User: What is the target, and where does the nanobody sit on it?

Target: MITTWFLQYQGPIQLLPILPENCLLMEATVASPELSQFLFTAVGNHWQWFSRLSWDYQQWLSYLSNESVRTWVLYQRGTPAGFIELNYHADSQQGPSVELKFFGLLPAFTGQGLGPKLLQAAIALGQQWLTGSTPDTIAGTSANVWVHTCSDDHPAALPTYQKAGFVIYRTSKDPADTPDNYAEAALCREYIYSRLAYFK

Starting nanobody: EVQLVESGGGLVQAGGSLGLSCSASGLILSRNPNGWYRQAPGKQREFVARIVVPGRTFYADTVKGRFTISRDNAKNTVYLQMNSLKPEDTAVYYCSSLMFTGKTYWGQGTLVTVSS

Predicted complex (target, then binder):
């Protein structure tokens, strides 16, 4: 059984974090399969992110060219240190939302307190995408920023989101893949997430 | 260099209409939240309207139904159509763009005067 938790951010409007002086967070506005494949594999190798490993250049380009997909890169001392990928979702019944699709640090940049700052940035960026609100320009509309994680993810993932102000609003269970799918399922966490991301 | 340039301000009689525009250079408006704010003499700058990606709009209660924000992505320009103008709408109007670095860019403002 794979349990998937869907969490919605319930905390206050976030400011972008004050980053260390040697850090910069920049949006990658040009669709670049080379950059995104590098970030996905370099960050995801330690977290078993398998879902896009088989993508060719055109699959990456098609995905990144969608205006609903936006990527930010964290640099430390001129070096890529981590990234955030957000996905915008339109929903006619509950209004639009932004999913924190992927984020993380390359291994060499962990252990410096950058992880919490990167998560704070992801929340703030999603809120800004949805409403354009800042603490001094609130329009009175809530922003639906959400994330999902499953029982196969790193055991710290769920507590980390909850500590940051995310609250579970849906839980789903899906059978483990059949024996003929075990190797493929272990390689396709994004595929599992897509099958479990039913929301009606 | 980032610049936001408002135009279209002027004198108009109560009940009339006026269209403002804001052209941007050095940034892409369609990738950021954009807004209109106004400041009357002796008052704080106040929110008027906002358009976000991909095009949802938000309005202050005082202008709902009378003002419309829109964006032309090809021209990199955001507009504010103001109808049924009242003397209370008299202010300097500023356009804004919120960058995903947290910085807000502001135009220089355009004066709108509504006479009774």
């Amino acid at each position: 059984m794979i349990t998937t938790w869907f969490l919605q951010y319930q905390g206050p409007i976030q400011l972008l974090p004050i980053l260390p002086e040697n850090c910069l967070l920049m949006e990658a506005t040009v669709a670049s399969p080379e950059l995104s494949q590098f970030l996905f594999t370099a960050v995801g190798n330690h977290w078993q992110w398998f879902s896009r490993l088989s993508w060719d250049y055109q699959q990456w380009l098609s995905y990144l060219s969608n205006e609903s997909v936006r990527t930010w890169v964290l640099y430390q001392r001129g070096t890529p240190a981590g990234f955030i990928e957000l996905n915008y979702h339109a929903d006619s019944q509950q209004g639009p939302s932004v999913e924190l699709k992927f984020f993380g640090l390359l291994p060499a940049f962990t252990g410096q307190g950058l992880g919490p700052k990167l998560l704070q940035a992801a929340i703030a960026l999603g809120q800004q995408w949805l409403t354009g609100s800042t603490p001094d320009t609130i329009a009175g509309t809530s922003a639906n920023v959400w994330v999902h994680t499953c029982s196969d993810d790193h055991p710290a993932a769920l507590p980390t989101y909850q500590k940051a102000g995310f609250v579970i609003y849906r839980t789903s269970k899906d059978p483990a893949d059949t024996p003929d799918n075990y190797a493929e399922a272990a390689l396709c966490r994004e595929y599992i997430y897509s099958r479990l991301a039913y929301f009606k | 260099e980032v610049q936001l340039v408002e135009s279209g301000g002027g004198l108009v009689q109560a009940g009339g209409s006026l269209g403002l525009s804001c052209s941007a250079s050095g940034l892409i408006l369609s990738r950021n939240p954009n807004g209109w704010y106004r400041q009357a003499p002796g008052k704080q700058r106040e929110f008027v309207a906002r358009i976000v990606v991909p095009g949802r709009t938000f309005y202050a209660d005082t202008v709902k139904g009378r003002f419309t924000i829109s964006r032309d992505n090809a021209k990199n320009t955001v507009y504010l159509q103001m109808n049924s103008l009242k003397p209370e709408d008299t202010a300097v109007y500023y356009c804004s763009s919120l960058m995903f670095t947290g910085k807000t860019y502001w135009g220089q403002g355009t004066l709108v005067t509504v006479s009774s």

Expert: The target is bacterial RimI, which acetylates ribosomal protein S18. The site spans helical residues from Leu125 to Thr131, the following loop, and strand residues including Glu27, Arg70, Trp72 and Tyr88. Numbering is sequential along each chain, not by an antibody scheme. All structures and outcomes here are computed rather than measured, so real binding may differ.

User: Say what P33V does to the interaction with the target.

Expert: P33V is predicted to loosen it greatly. Pro33 in CDR1 rests against target Gly132, and with valine the nanobody has no reliable placement. Proline's rigid ring may help shape this loop.

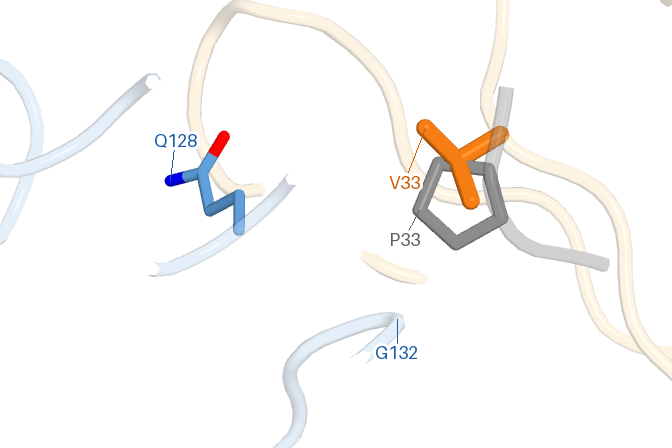
P33V near target Gln128 and Gly132, with the old side chain gray, the new one orange and target residues blue. Dashes in these pictures mark polar contacts in a single prediction; the text goes by what most predictions agree on, which may be fewer bonds.

User: How would R50L change the binder's engagement?

Expert: R50L sharply weakens modelled engagement. Arg50 in CDR2 hydrogen-bonds to target Thr131 and Thr137. A leucine side chain cannot do that, which may be why no clear binding position emerges.

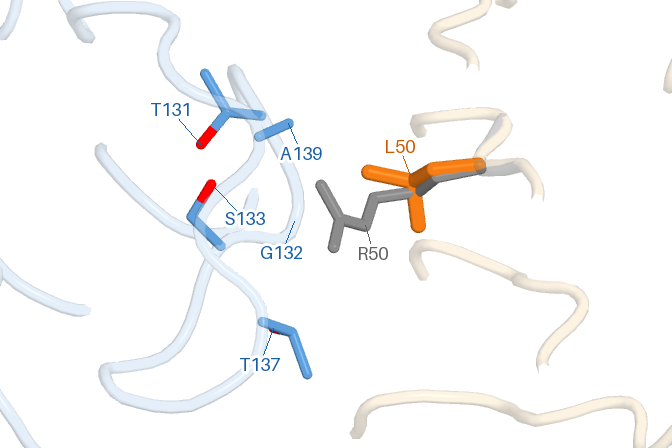
R50L overlaid on the earlier pose, near target Thr131, Gly132 and Thr137.

User: Should S30R with P54A and L98V be considered a gain-of-binding variant?

Expert: No, it loses much of its predicted binding. Binder Ser30 has no steady partner, Pro54 meets target Tyr88, and Leu98 lies against target Gln128, Gly132 and Thr134. Smaller side chains may thin that packing, but the new arrangement is uncertain and no substitution is isolated.

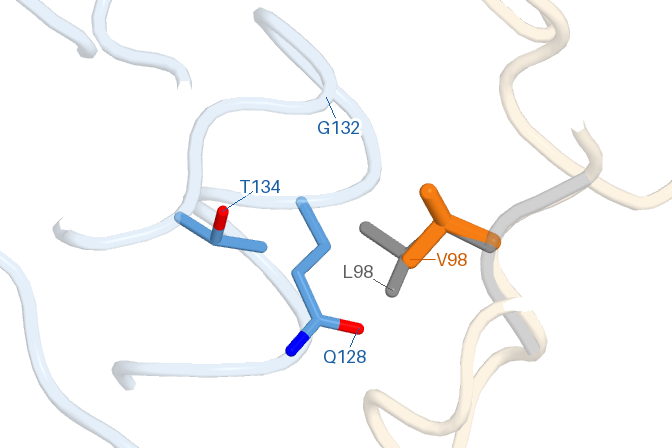
L98V overlaid on the earlier pose, near target Gln128, Gly132 and Thr134.

User: What does F58Y do to the interaction?

Expert: F58Y is expected to loosen it. Phe58 in CDR2 leans on target Thr131. Tyrosine adds only a hydroxyl, and without a trustworthy pose the contacts cannot explain the loss.

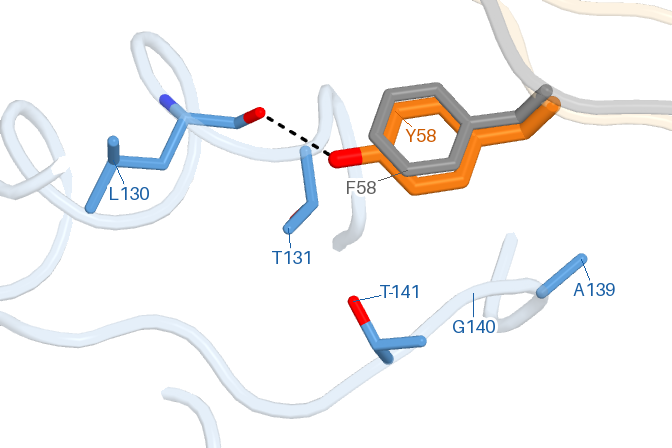
F58Y beside target Leu130, Thr131 and Thr141.

User: How would R31F change engagement?

Expert: R31F weakens predicted engagement greatly, leaving the pose unsettled. Arg31 in CDR1 forms a salt bridge with target Glu27 and touches target Thr29 and Arg70. Losing the bridge probably outweighs any relief from Arg70's nearby positive charge.

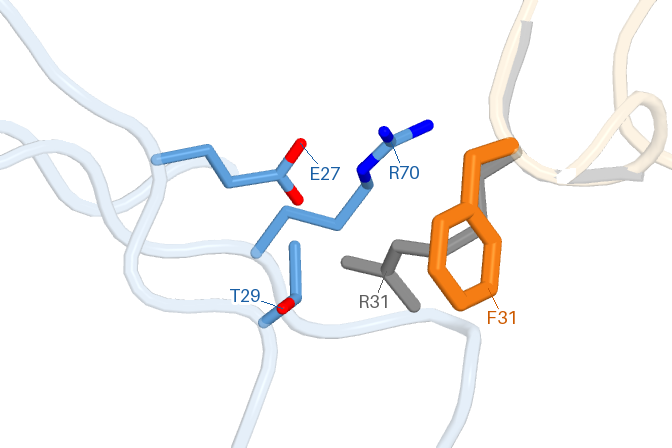
R31F overlaid on the earlier pose, near target Glu27, Thr29 and Arg70.

User: Do V53S, G55T and R56I together gain binding?

Expert: No, computed binding falls steeply. Binder Val53 contacts target Trp129 and Arg56 contacts target Pro96, while Gly55 has no regular partner. Serine may suit the tryptophan's greasy face poorly, but the new contacts are unclear and any of the three could be responsible.

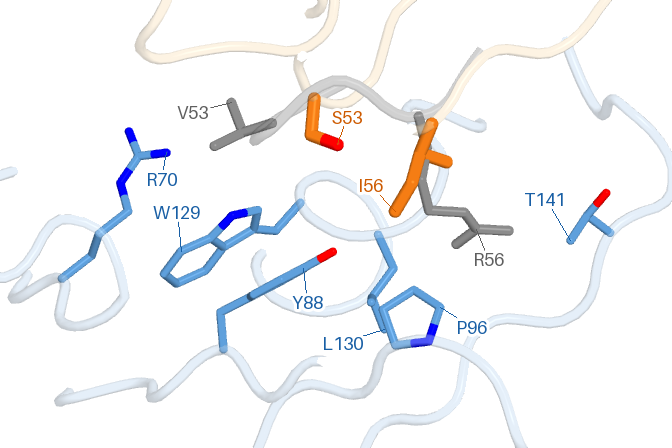
R56I and V53S overlaid on the earlier pose, near target Pro96 and Trp129.

User: Say what R31M, F58Y and G102H do to the interaction.

Expert: They loosen the predicted interaction severely, with no dependable pose. Methionine cannot keep the salt bridge to target Glu27, and F58Y is already unfavorable alone. Binder Gly102 only grazes target Leu16, and histidine's share is unknown.

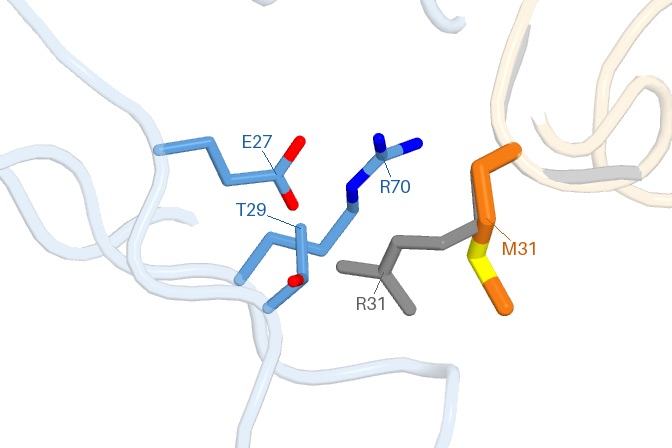
R31M overlaid on the earlier pose, near target Glu27 and Arg70.

User: How would V52H, F58Y and F100L change engagement?

Expert: Modelled engagement becomes far weaker. Binder Val52 and Phe58 both touch target Thr131, while Phe100 in CDR3 nestles among target Arg70, Trp72, Leu125, Gln128 and Trp129. Leucine may fill that space less well, though the pose is doubtful and the effects cannot be separated.

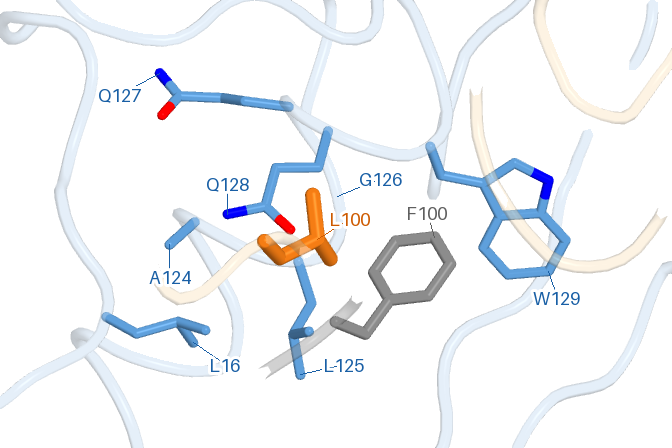
F100L overlaid on the earlier pose, near target Leu125, Gln128 and Trp129.

User: Is P33Q a gain-of-binding variant?

Expert: No, P33Q is predicted to lose binding heavily. Like valine, glutamine gives no settled replacement for the contact with target Gly132, again suggesting that proline's shape matters.

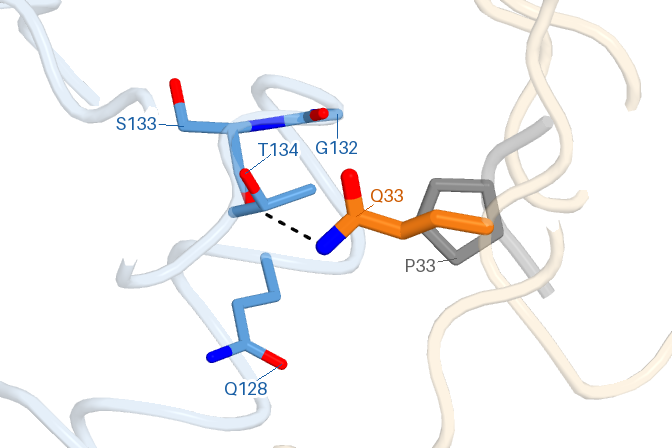
P33Q beside target Gly132, Ser133 and Thr134.

User: What do I28T, S30R and V53P do to the interaction?

Expert: They tighten the predicted interaction, and this design replaces the starting one as the running best. Binder Arg30 gains a salt bridge with target Glu67, Pro53 keeps valine's contact with target Trp129, and position 28 still lacks a steady partner. Binder Phe100 shifts toward target Met26, away from Arg70, Gln128 and Trp129. The bridge plausibly helps, but this round does not isolate it, and S30R also appears in a losing combination.

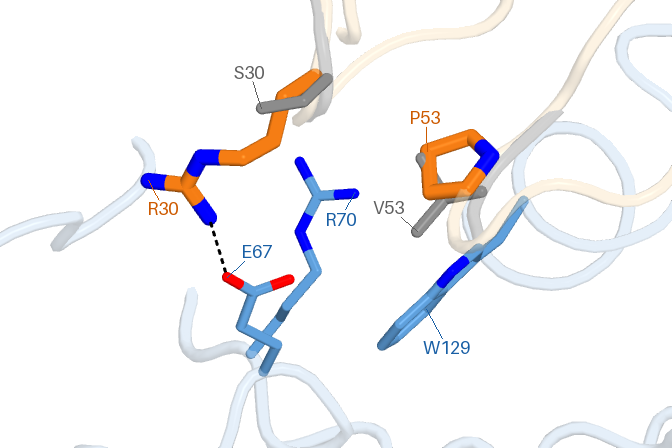
V53P and S30R with target Glu67, Arg70 and Trp129.

User: How would R31Y change the running best's engagement?

Expert: R31Y is expected to weaken it drastically, and the nanobody's position becomes uncertain. Like phenylalanine, tyrosine offers target Glu27 no positive charge, the likely problem.

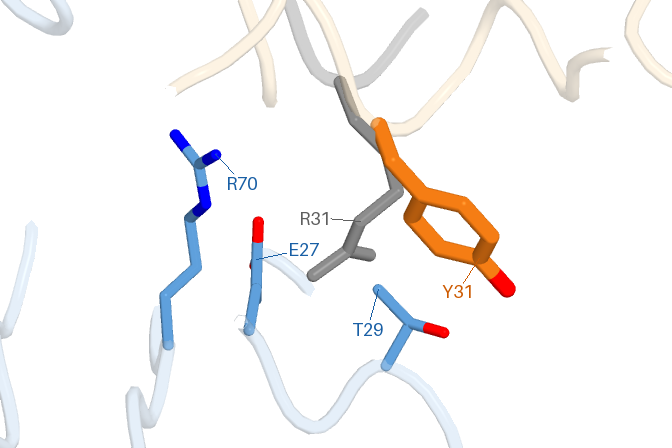
R31Y beside target Glu27, Thr29 and Arg70.

User: Should R31S with F100Y and T101L count as a gain?

Expert: No, predicted binding drops a long way, with no convincing pose. Binder Phe100 starts well packed, and Thr101 merely brushes target Leu16. Removing the bridge to target Glu27 is again a suspect, though not the only one.

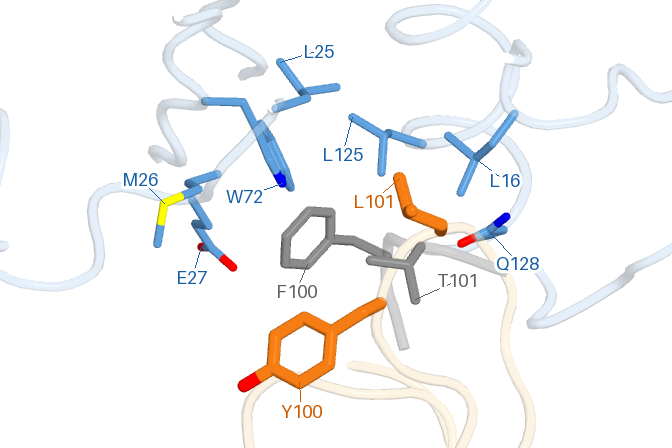
F100Y and T101L overlaid on the earlier pose, near target Leu16, Trp72 and Leu125.

User: Say what R56I alone does to the interaction.

Expert: R56I greatly loosens the modelled interaction. Binder Arg56 lies against target Pro96, whereas isoleucine cannot be placed reliably. Arginine's reach or charge may matter, but that contact hardly explains so large a loss.

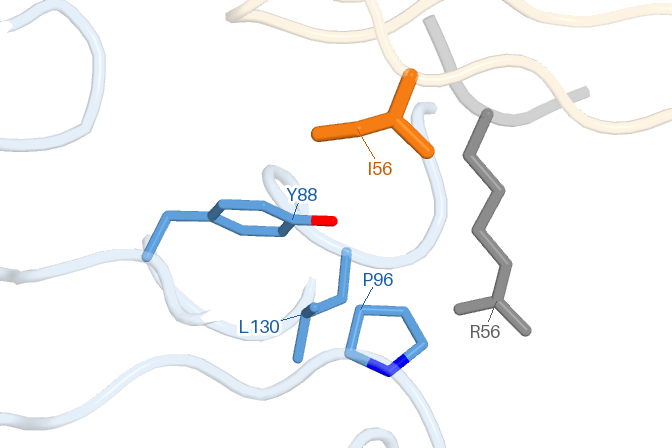
R56I near target Tyr88, Pro96 and Leu130.

User: How would F100Y alone change engagement?

Expert: F100Y weakens predicted engagement. The ring stays on target Trp72 and Leu125, and a backbone hydrogen bond to Gln128 appears, but packing with target Leu25, Met26 and Glu27 goes. Binder Tyr37 and Val52 also lose contacts, while Leu98 reaches target Ser133. The hydroxyl may fit this largely nonpolar patch poorly.

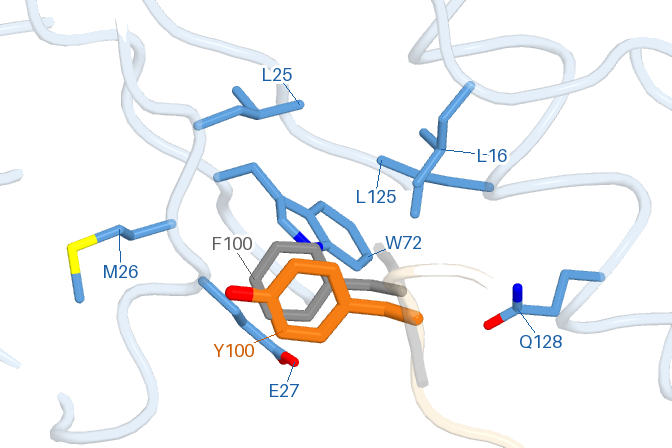
F100Y among target Leu25, Met26, Trp72, Leu125 and Gln128.

User: Is R50S a gain-of-binding variant?

Expert: Yes, R50S gains predicted binding and joins the running best. Arginine's hydrogen bond to the target Thr131 backbone gives way to one from serine to target Thr134. Framework Phe47 now meets target Thr134, Pro135 and Ile138, although binder Arg31, Tyr37 and Leu98 shed some packing. A small polar residue may let the target loop settle closer while offering a hydrogen bond that leucine cannot.

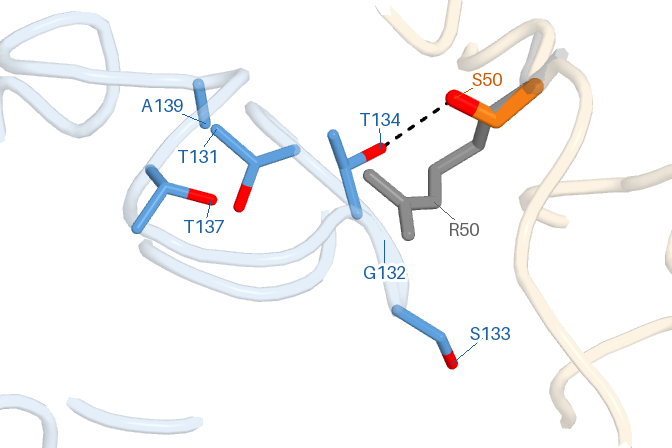
R50S beside target Thr131, Gly132 and Thr134.

User: What does P54F do to the interaction?

Expert: P54F tightens the computed interaction and is carried forward. Proline touches only target Tyr88, while phenylalanine also reaches target Glu67, Ser68 and Trp129. Its broad ring probably covers this partly aromatic surface more fully.

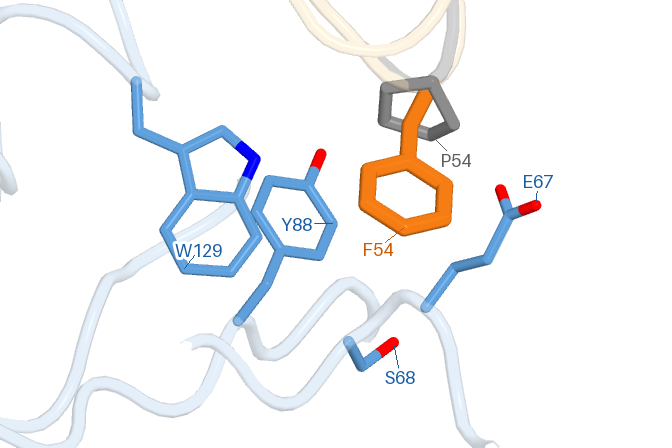
P54F among target Glu67, Ser68, Tyr88 and Trp129.

User: How would N32D, S50T and F58G change engagement?

Expert: They weaken predicted engagement, so the running best stands. Binder Asp32 forms a salt bridge with target Arg70, which asparagine only skims. However, Thr50 lacks serine's hydrogen bond, and Gly58 gives up the ring's packing on target Thr131, Thr134 and Thr141. Binder Phe47 also slips from target Pro135 and Ile138. These losses seem to outweigh the new contacts, though no single substitution can be blamed.

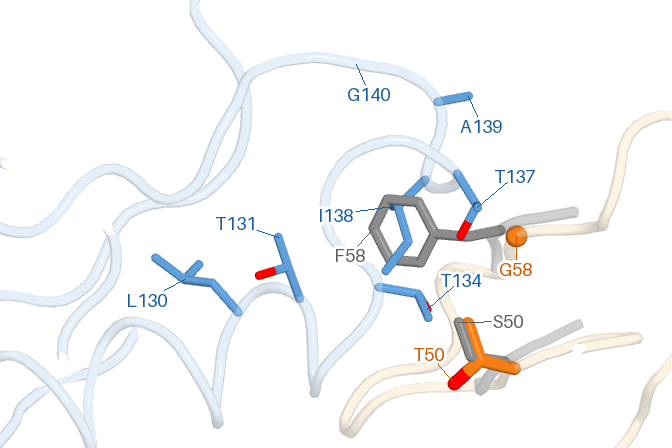
F58G and S50T near target Thr131, Thr134, Thr137 and Ile138.

User: Which design is best overall?

Expert: The one carrying I28T, S30R, R50S, V53P and P54F. It is predicted to bind far better than the starting nanobody, with a confidently modelled interface.

Its sequence: EVQLVESGGGLVQAGGSLGLSCSASGLTLRRNPNGWYRQAPGKQREFVASIVPFGRTFYADTVKGRFTISRDNAKNTVYLQMNSLKPEDTAVYYCSSLMFTGKTYWGQGTLVTVSS

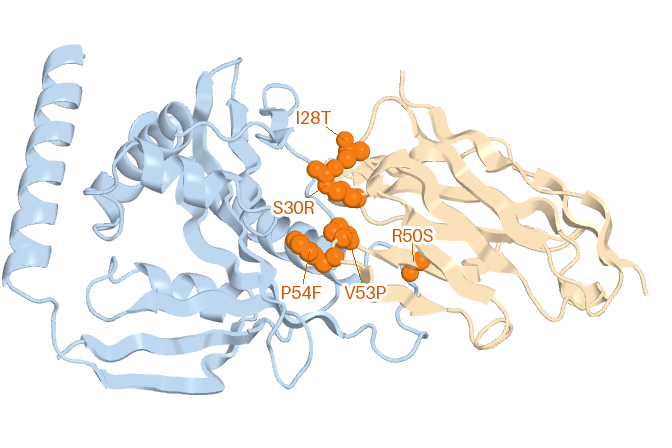
The final complex, with the target pale blue, the binder pale orange and the changed side chains as orange spheres.

User: What does this target want from a binder?

Expert: The predictions favor arginines at binder positions 31 and, less certainly, 30, facing target Glu27 and Glu67 respectively. They favor phenylalanines at 54 against target Tyr88 and Trp129, at 58 against target Thr131, and at 100 beside target Trp72 and Leu125. Along the target loop, they prefer small, polar Ser50 on the binder, with Phe47 packing nearby.

They also favor keeping binder Pro33 and Arg56, while Val52, Pro53 and Leu98 supply nonpolar contact with the target helix. They disfavor uncharged replacements for binder Arg31, leucine at 50, and tyrosine at 58 or 100.